# Tuning a helical minibinder against a Microbacterium histidine phosphatase family protein

Target sequence: MVRLLLVRHATADWPDGVDDLERPVTAQGAAAARELGAYIAAHDLTPDVALVSVARRTRQTWEQLASELPTALDAQFEEDAYAASARRLLQVVRERGGDAETVLVVGHNPGIHDLVAVLSADRERVPLSYPTTTLAVLDLPADGWSGVEVGTASVERVVVKRSR

Starting binder: SEEERRERRKERREIGDDLYDFFEELQKELEEILKKILGGEDPELYEDLKEALRDIFRKIYSAIDKLFGF

This is the structural model for those sequences.
């Protein structure tokens, strides 16, 4: 059994003249990311590996989230996770999960939401929407990340920290 | 000013959040209706239509993301 944490980045701004890749999280988004990190720490969900898209907003989401974790963990920044499809994200997870018991991904919609759907064994457990700062916790029956199969995951919980 | 522009972007995002809530509730209601009509009578058709409905709503959420700056 391995555990996958699928996080959509926190709410991002788009100031004039800023490329999509460089969009920063808002102050409210940063606070929501910290709340998610506190939740992860309090519920024993701390990851062994963090796979984070190279976008500024996903890196900032990770930084804010990680500030609340009980242990220091350096993220692996993945170009292949930027605006990635579910298929590409699954490929990243299969290739980069290594010996981790718990892998966290910070990514983008629609790919991150689609990946929950693709992996879930039960369509009723897939959340209808996946707003910013949403976490889905998936339990997978694989012995290692390279062996993760579509349609086999139990969606253990979904947590929404969208700032409003 | 930049402060005024930032506040307008925040206001747009608040509208987008309201639309997320609205369409999520509508989707729940539609899936309940499909389940009530077809769930016992034709469960395979119910599952097919539910999947089609989820595909449509994913496009709606994607449009909200684009139009409202998420």
């Amino acid at each position: 059994m391995v555990r996958l944490l699928l996080v959509r980045h926190a709410t991002a701004d788009w100031p004039d003249g800023v490329d999509d890749l460089e969009r920063p999280v808002t102050a409210q988004g940063a606070a929501a990311a910290r709340e998610l990190g506190a939740y992860i720490a309090a519920h024993d969900l701390t990851p062994d590996v963090a796979l984070v898209s190279v976008a500024r907003r996903t890196r900032q989401t990770w930084e804010q989230l990680a500030s609340e974790l009980p242990t220091a963990l350096d993220a692996q920044f993945e170009e292949d996770a930027y605006a990635a499809s579910a298929r590409r994200l699954l490929q990243v997870v299969r290739e980069r999960g290594g010996d981790a018991e718990t892998v966290l991904v910070v990514g983008h919609n629609p790919g991150i939401h689609d990946l929950v759907a693709v992996l879930s064994a039960d369509r009723e457990r897939v959340p209808l929407s996946y707003p910013t700062t949403t976490l889905a916790v998936l339990d997978l029956p694989a012995d290692g990340w390279s062996g993760v199969e579509v349609g086999t995951a139990s969606v253990e919980r979904v947590v929404v920290k969208r700032s409003r | 000013s930049e402060e005024e522009r930032r506040e307008r972007r925040k206001e747009r995002r608040e509208i987008g959040d309201d639309l997320y809530d609205f369409f999520e509730e509508l989707q729940k209601e539609l899936e309940e209706i499909l389940k009530k009509i077809l769930g016992g009578e034709d469960p395979e058709l119910y599952e097919d239509l539910k999947e089609a409905l989820r595909d449509i709503f994913r496009k709606i959420y994607s449009a909200i993301d684009k139009l409202f700056g998420f």

The target is a histidine phosphatase family protein from Microbacterium, possibly one domain of it, and the binder is a 70-residue miniprotein that meets it with two helices. The site is mostly loops and rich in charge. The target offers basic side chains at R8, R23, R123, R162 and R164, acidic ones at D13, D16, D114 and E124, and an uncharged stretch from L128 to P131.

In the starting design, the binder's first helix pairs its arginines with target D13 and D16, and its aspartates with target R162 and R164. The second helix faces target D114, R123 and E124, and the backbone of the binder's tail hydrogen bonds to target R23.

All structures and binding outcomes here come from computation rather than experiment. Each step is compared with the parent, meaning the best design so far.

Step 1. If D17E is engineered into the binder, the target is predicted to find it a looser partner. On the first helix, D17 forms salt bridges with target R162 and R164. Glutamate has the same charge and one more methylene; it lies against both arginines but pairs only with R162. The extra length probably puts the carboxylate in a less useful place. The parent keeps D17.

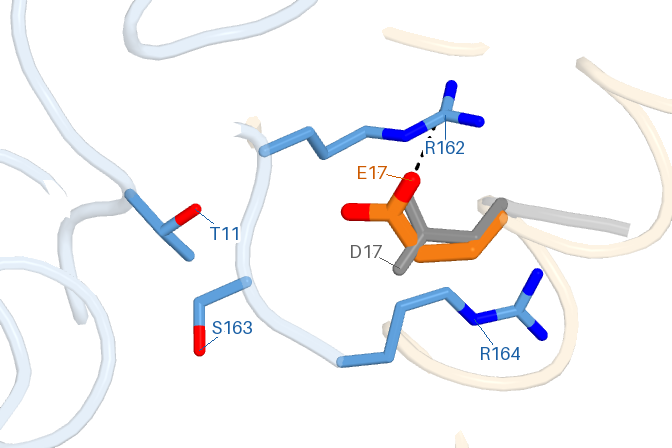
D17E beside target T11, R162, S163 and R164, with the old side chain in gray, the new one in orange and the target's residues in blue. In every panel, a dashed line is a polar contact in that particular model; the discussion ignores those that don't recur across predictions.

Step 2. The Y61F variant looks, in the model, like a far worse binder than the parent. Y61 sits on the second helix and rests against target S129. Phenylalanine lacks only the hydroxyl, yet the binder can no longer be placed reliably on the target. The hydroxyl may suit these polar surroundings, but the parent shows no hydrogen bond from it, so the contacts do not explain so large a loss. Y61 stays.

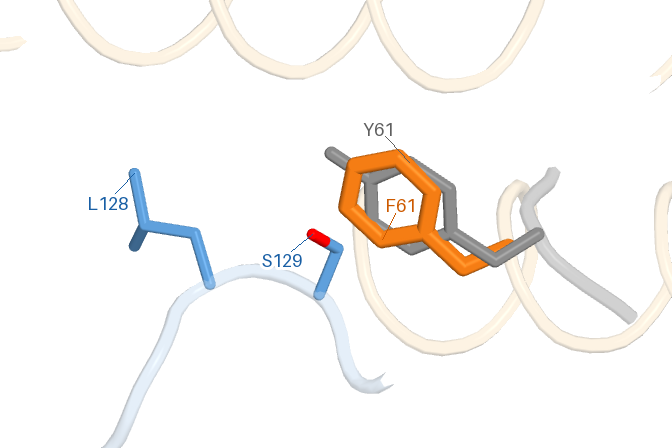
Y61F with target L128 and S129.

Step 3. F70W, compared with the parent, produces much looser predicted binding. F70 ends the binder and hydrogen bonds to target R23 through its backbone, which tryptophan could in principle do too. The variant has no dependable bound arrangement, however. One possibility is that the larger ring does not fit where the tail lies. The mutation is dropped.

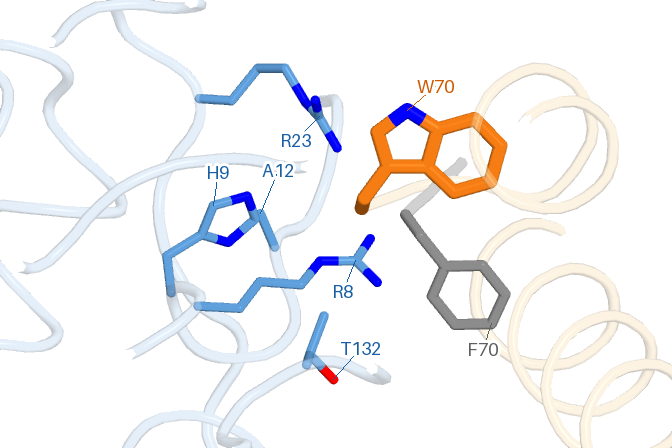
F70W among target R8, H9, A12, R23 and T132.

Step 4. With D21E built in, the target is expected to find the binder a looser partner. D21 lies one helical turn from binder D17 and also pairs with target R162 and R164. E21 keeps only the bridge to R164. As in step 1, a longer acid seems less able to serve both arginines at once, and the parent is unchanged.

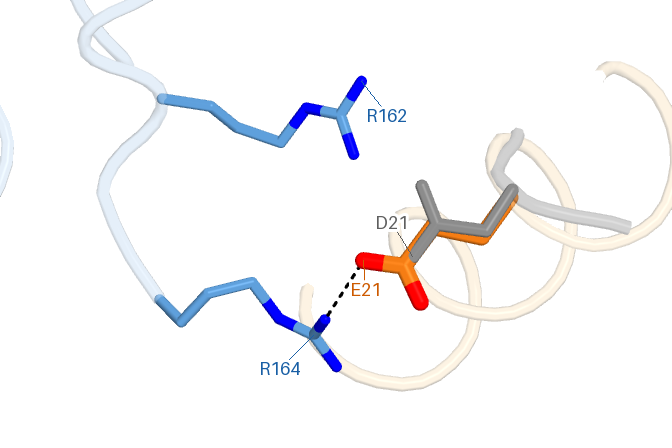
D21E next to target R162 and R164.

Step 5. The Y46R variant is modelled as a worse binder than the parent. Neither side chain makes a lasting contact with the target from this second-helix position. Elsewhere, binder E51 stops packing against target R123, and binder R58 no longer sits close to that like charge. The effect appears indirect, and these mixed changes do not clearly account for it. Y46 is retained.

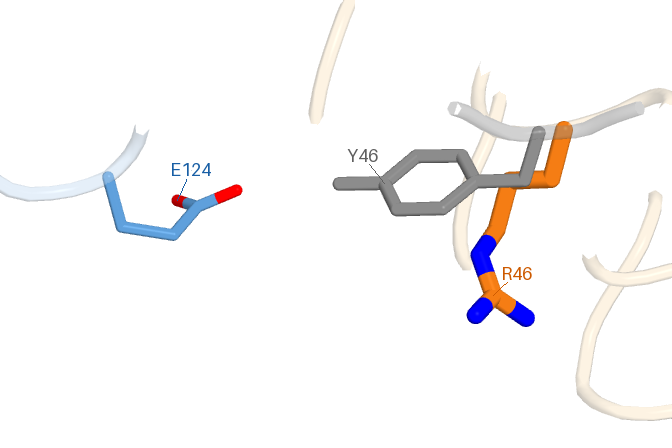
Y46R with target E124.

Step 6. D21W produces far looser computed binding than the parent shows. Tryptophan removes the charge that pairs with target R162 and R164 and puts a bulky ring in its place, and the model finds no convincing way to seat the binder. Together with step 4, this suggests that position 21 needs both a negative charge and a short reach. The aspartate stays.

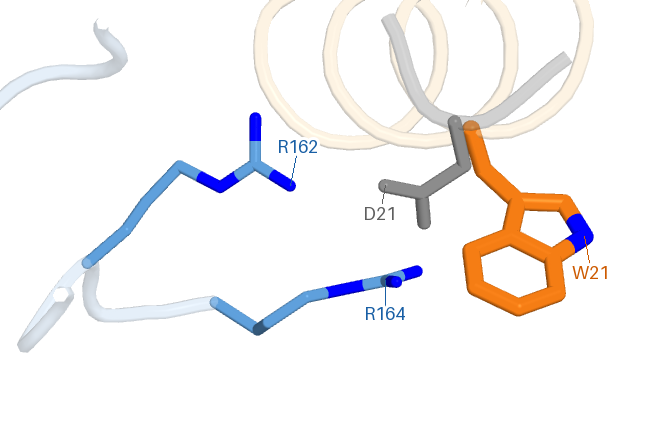
D21W next to target R162 and R164.

Step 7. If Y20R and K28E are introduced together, the target is predicted to find a much looser partner. On the first helix, Y20 hydrogen bonds to target R8 and lies against target S129 and P131, while K28 leans on target L128. The variant's position is too uncertain to read new contacts. An arginine near target R8 could be repelled, but the two mutations cannot be judged separately. Neither is kept.

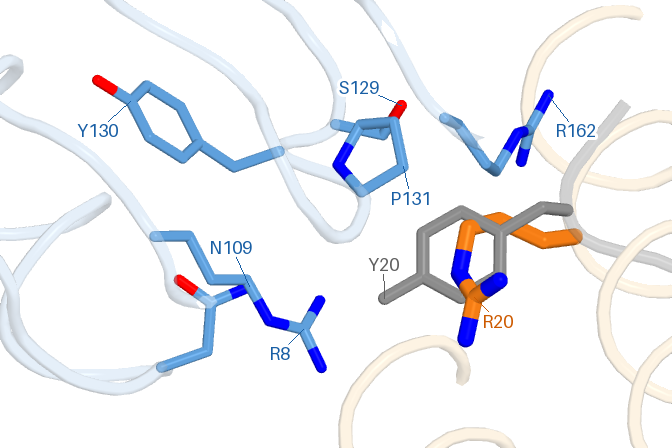
Y20R, laid onto the parent's pose, with target R8, N109, S129, Y130, P131 and R162.

Step 8. The variant with R5K and E24L looks like a far worse binder than the parent in the prediction. Both sit on the first helix, where R5 pairs with target D16, and E24 touches target L128 and hydrogen bonds to target S129. Lysine keeps the positive charge with less reach, and a leucine side chain cannot hydrogen bond. Either could matter, and no trustworthy complex emerges to tell them apart. Both are discarded.

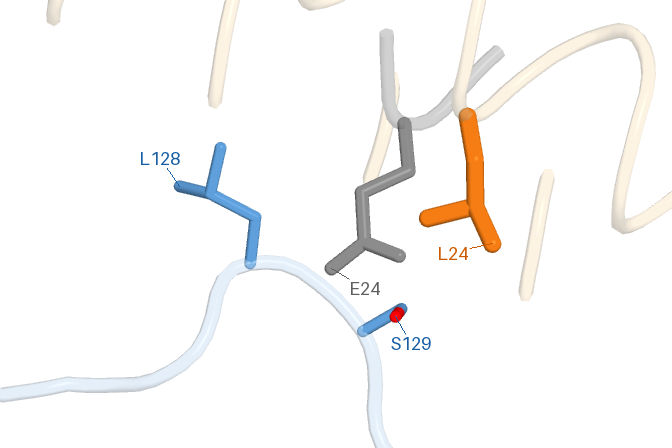
E24L beside target L128 and S129.

Step 9. K50H, R54V and G69W together produce much looser predicted binding. On the parent's second helix, K50 pairs with target E124 and R54 hydrogen bonds to the backbone of target R123; in the tail, the G69 backbone bonds to target R23. The variant does not settle into a clear pose. The shorter side chains may fall short of their partners, or tryptophan may crowd the tail. The parent stands.

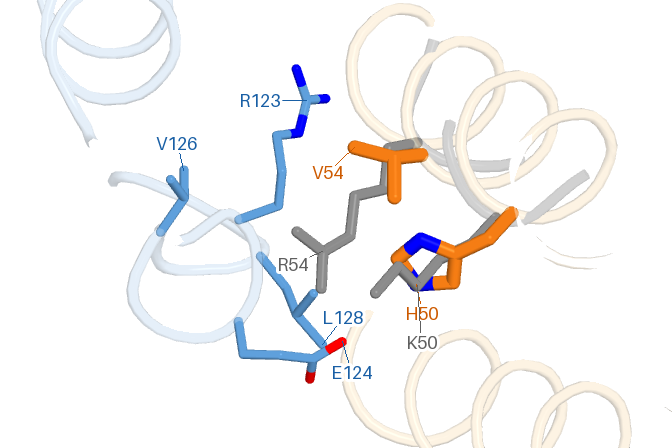
R54V and K50H, laid onto the parent's pose, with target R123, E124, V126 and L128.

Step 10. If E47R is engineered into the binder, the target is predicted to find it a tighter partner. E47, on the second helix, holds a negative charge close to target E124. R47 makes no persistent contact with the target, so the gain probably comes from relieving repulsion: an interface can improve without a new bond. This variant becomes the parent.

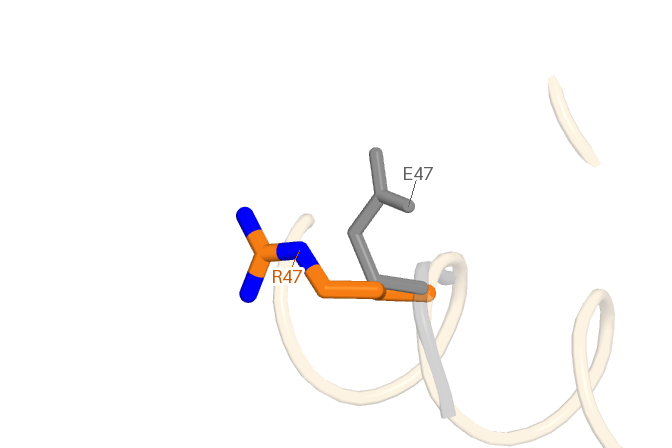
E47R, with no target residue near enough to be drawn.

Step 11. The D17E variant of this new parent looks like a worse binder in the model. Here D17 lies against target R162 and R164, with a salt bridge to the first and a backbone hydrogen bond to the second. E17 loses that hydrogen bond, and a new contact between binder F70 and target T11 evidently does not compensate. In both backgrounds, glutamate costs a polar link to R164. It is set aside.

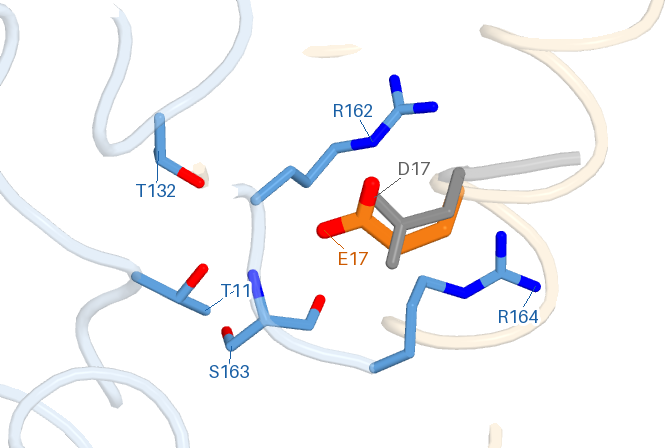
D17E with target T11, T132, R162, S163 and R164.

Step 12. E14Y, R58P and Y61F, compared with the parent, produce looser computed binding. On the first helix, Y14 rests on target R164, which E14 only grazes. On the second, F61 still meets target S129, so phenylalanine here does not always upset the pose as it does in step 2. P58 gives up the salt bridge to target D114, and proline tends to disrupt helices, making it a plausible but unproven cause. None is carried forward.

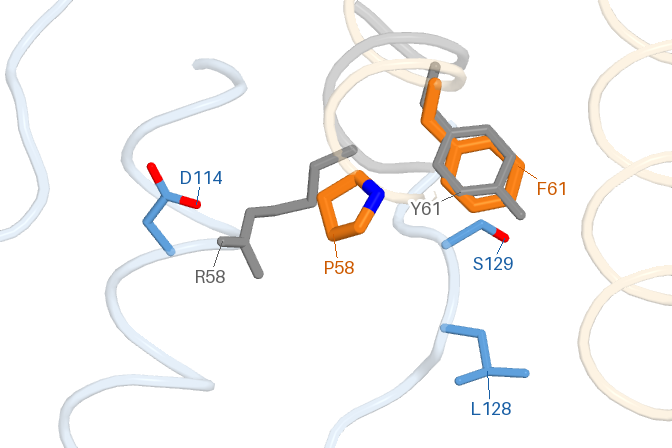
Y61F and R58P with target D114, L128 and S129.

Step 13. Given E51L, the binder is expected to be a looser partner for the target. E51, on the second helix, forms a salt bridge with target R123. Leucine can only lie against that arginine, and although binder R58 gains a contact with target H113, the charge pair appears to be worth more. E51 stays.

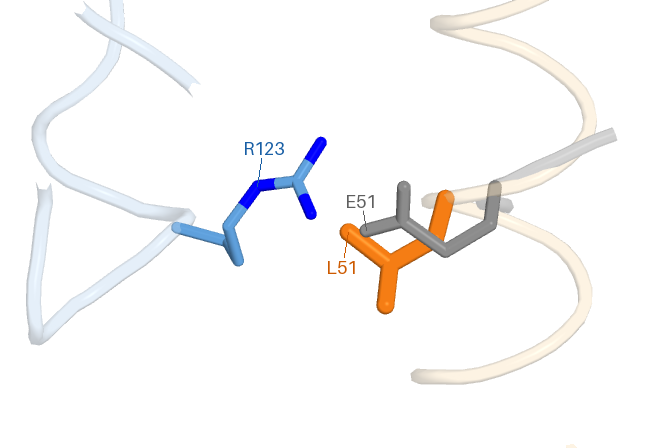
E51L beside target R123.

Step 14. The variant with R6N, D18E and K28L, all on the first helix, is modelled as a far worse binder than the parent. Position 6 only brushes target D13 either way, and L28 touches target L128 as K28 does. E18 loses the salt bridge to target R164, and binder D17 loses its backbone hydrogen bond to the same residue. A weaker hold on R164 may contribute, though no mutation is isolated. All are dropped.

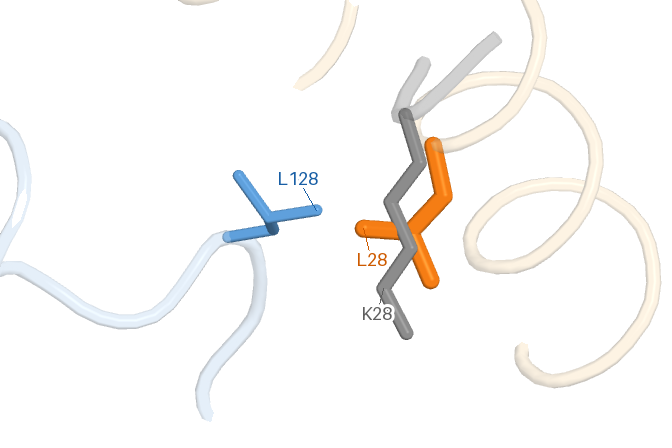
K28L beside target L128.

Step 15. L49I produces predicted binding about equivalent to the parent's. Neither leucine nor isoleucine engages the target steadily from this second-helix position, so it is reasonable that exchanging similar hydrophobic side chains changes little. The parent keeps L49.

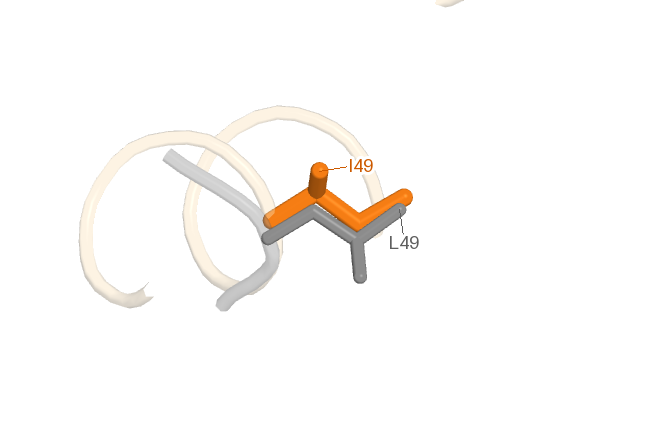
L49I, with no target residue near enough to be drawn.

Step 16. If S62H is engineered into the binder, the target is predicted to find it an essentially unchanged partner. S62, on the second helix, scarcely reaches target P110. Histidine nestles against target N109, P110 and H113 and hydrogen bonds to H113, while binder E24, R58 and Y61 also gain packing. The contacts do not explain why this brings no clear benefit. The mutation is not adopted at this step.

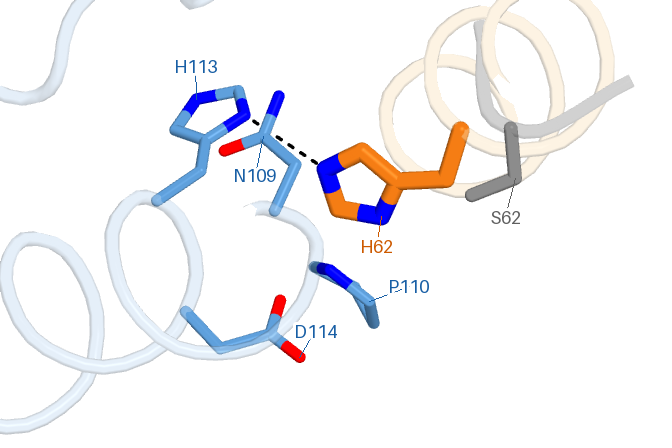
S62H among target N109, P110, H113 and D114.

Step 17. The variant with Q27F and S62H looks like a better binder than the parent in the prediction. H62 again meets target P110 and hydrogen bonds to H113. On the first helix, F27 replaces a polar side chain against target L128, and binder R54 and F57 now close around that leucine as K28 leaves it. R54 also moves its hydrogen bond from the backbone of target R123 to that of V126. Since S62H alone is neutral, better burial of L128 through Q27F is the likely difference, though it may depend on the histidine. Both join the parent.

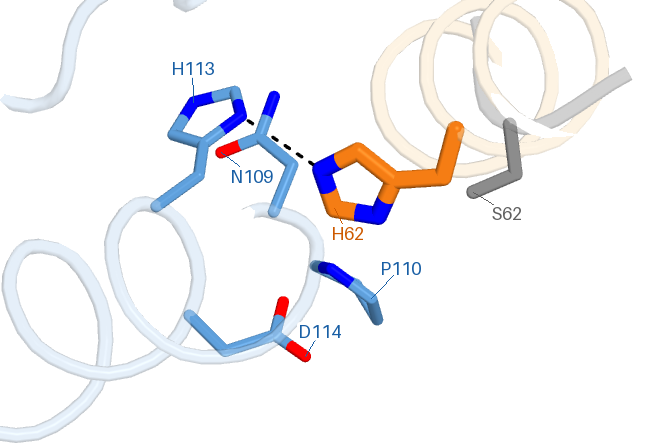
S62H with target N109, P110, H113 and D114.

Step 18. R6E, E51L and Y61D together produce far looser modelled binding. E6 brings a negative charge close to target D13, where R6 has no regular contact. L51 again loses the salt bridge to target R123, and D61 keeps the contact with target S129 but loses the one with L128. Binder D17 and D18 also let go of target R164. Several penalties probably add up, and the parent is unchanged.

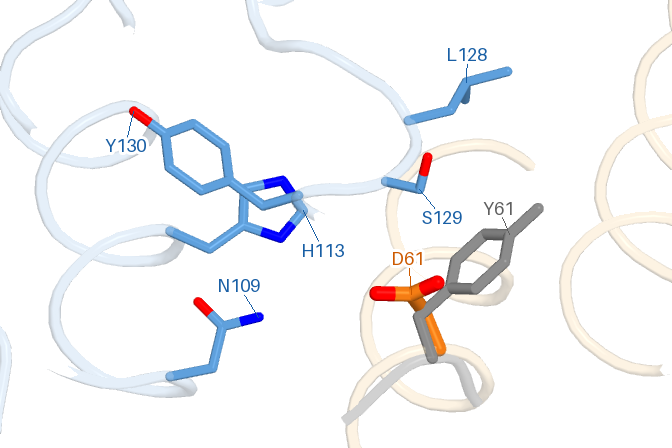
Y61D among target N109, H113, L128, S129 and Y130.

Step 19. With D17W, D18E and G69Q built in, the target is predicted to find the binder a tighter partner. W17 trades salt bridges for broad packing across target P131, T132, R162 and R164; a flat indole is well suited to lying against proline and arginine. E18 loses its salt bridge and only skims target R164. Q69 keeps the backbone bond to target R23 and adds contact with target W14, while binder F70 gains a backbone hydrogen bond with target A12. The new contacts seem to outweigh the lost charge pairs, though no single mutation can take the credit. All three are kept.

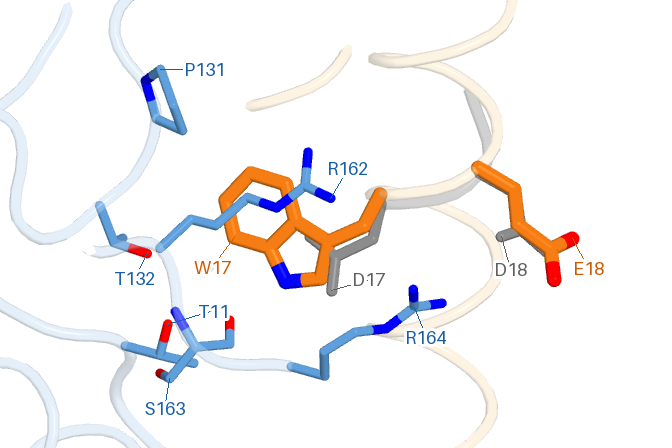
D17W and D18E with target T11, P131, T132, R162, S163 and R164.

The best design overall comes from step 19 and carries D17W, D18E, Q27F, E47R, S62H and G69Q. It is predicted to bind far better than the starting design, and its interface is modelled with confidence.

Final binder: SEEERRERRKERREIGWELYDFFEELFKELEEILKKILGGEDPELYRDLKEALRDIFRKIYHAIDKLFQF

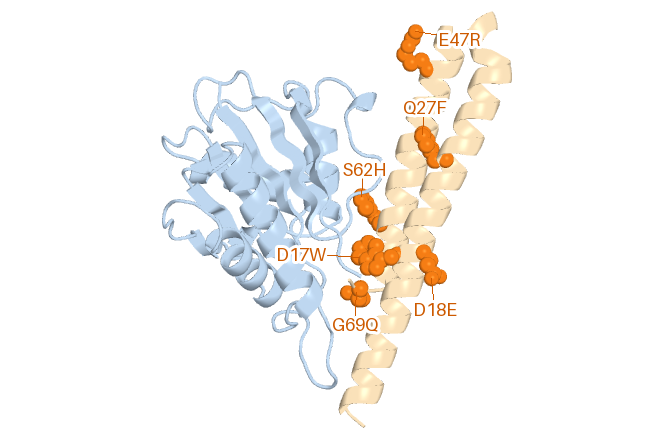
The whole final complex, with the target in pale blue, the binder in pale orange and the side chains that differ from the start as orange spheres.

The predictions favor aromatic side chains over the target's uncharged stretch. Binder F27, F57 and Y61 gather around target L128, helped by the long side chain of R54. Binder Y20 covers target S129 and P131 while hydrogen bonding to target R8, and binder W17 extends the packing to target T132, R162 and R164. Binder H62 against target H113 and binder Q69 against target W14 fill out the interface, although, like W17 and F27, they are favored only as parts of combinations.

Around this packing, the predictions favor matched charges. The best design has basic binder residues at 5, 9, 13, 50 and 58, facing target D16, D13, E124 and D114. It has a short acid at 21 for target R162, acids at 51 and 55 for target R123, and another at 65 for target R8. Of these, positions 21 and 51 have direct support from single mutations.

The computed results argue against an acid at binder position 47, near target E124, and against glutamate at 17 or 21, tryptophan at 21 or 70, arginine at 46, leucine at 51, and phenylalanine or aspartate in place of Y61. Proline at 58 and an acid at 6 are also suspect, though they appear only alongside other mutations. Even neighbors facing the same target arginines differ: the best design holds a large ring at 17, while one turn away, at 21, the predictions favor aspartate.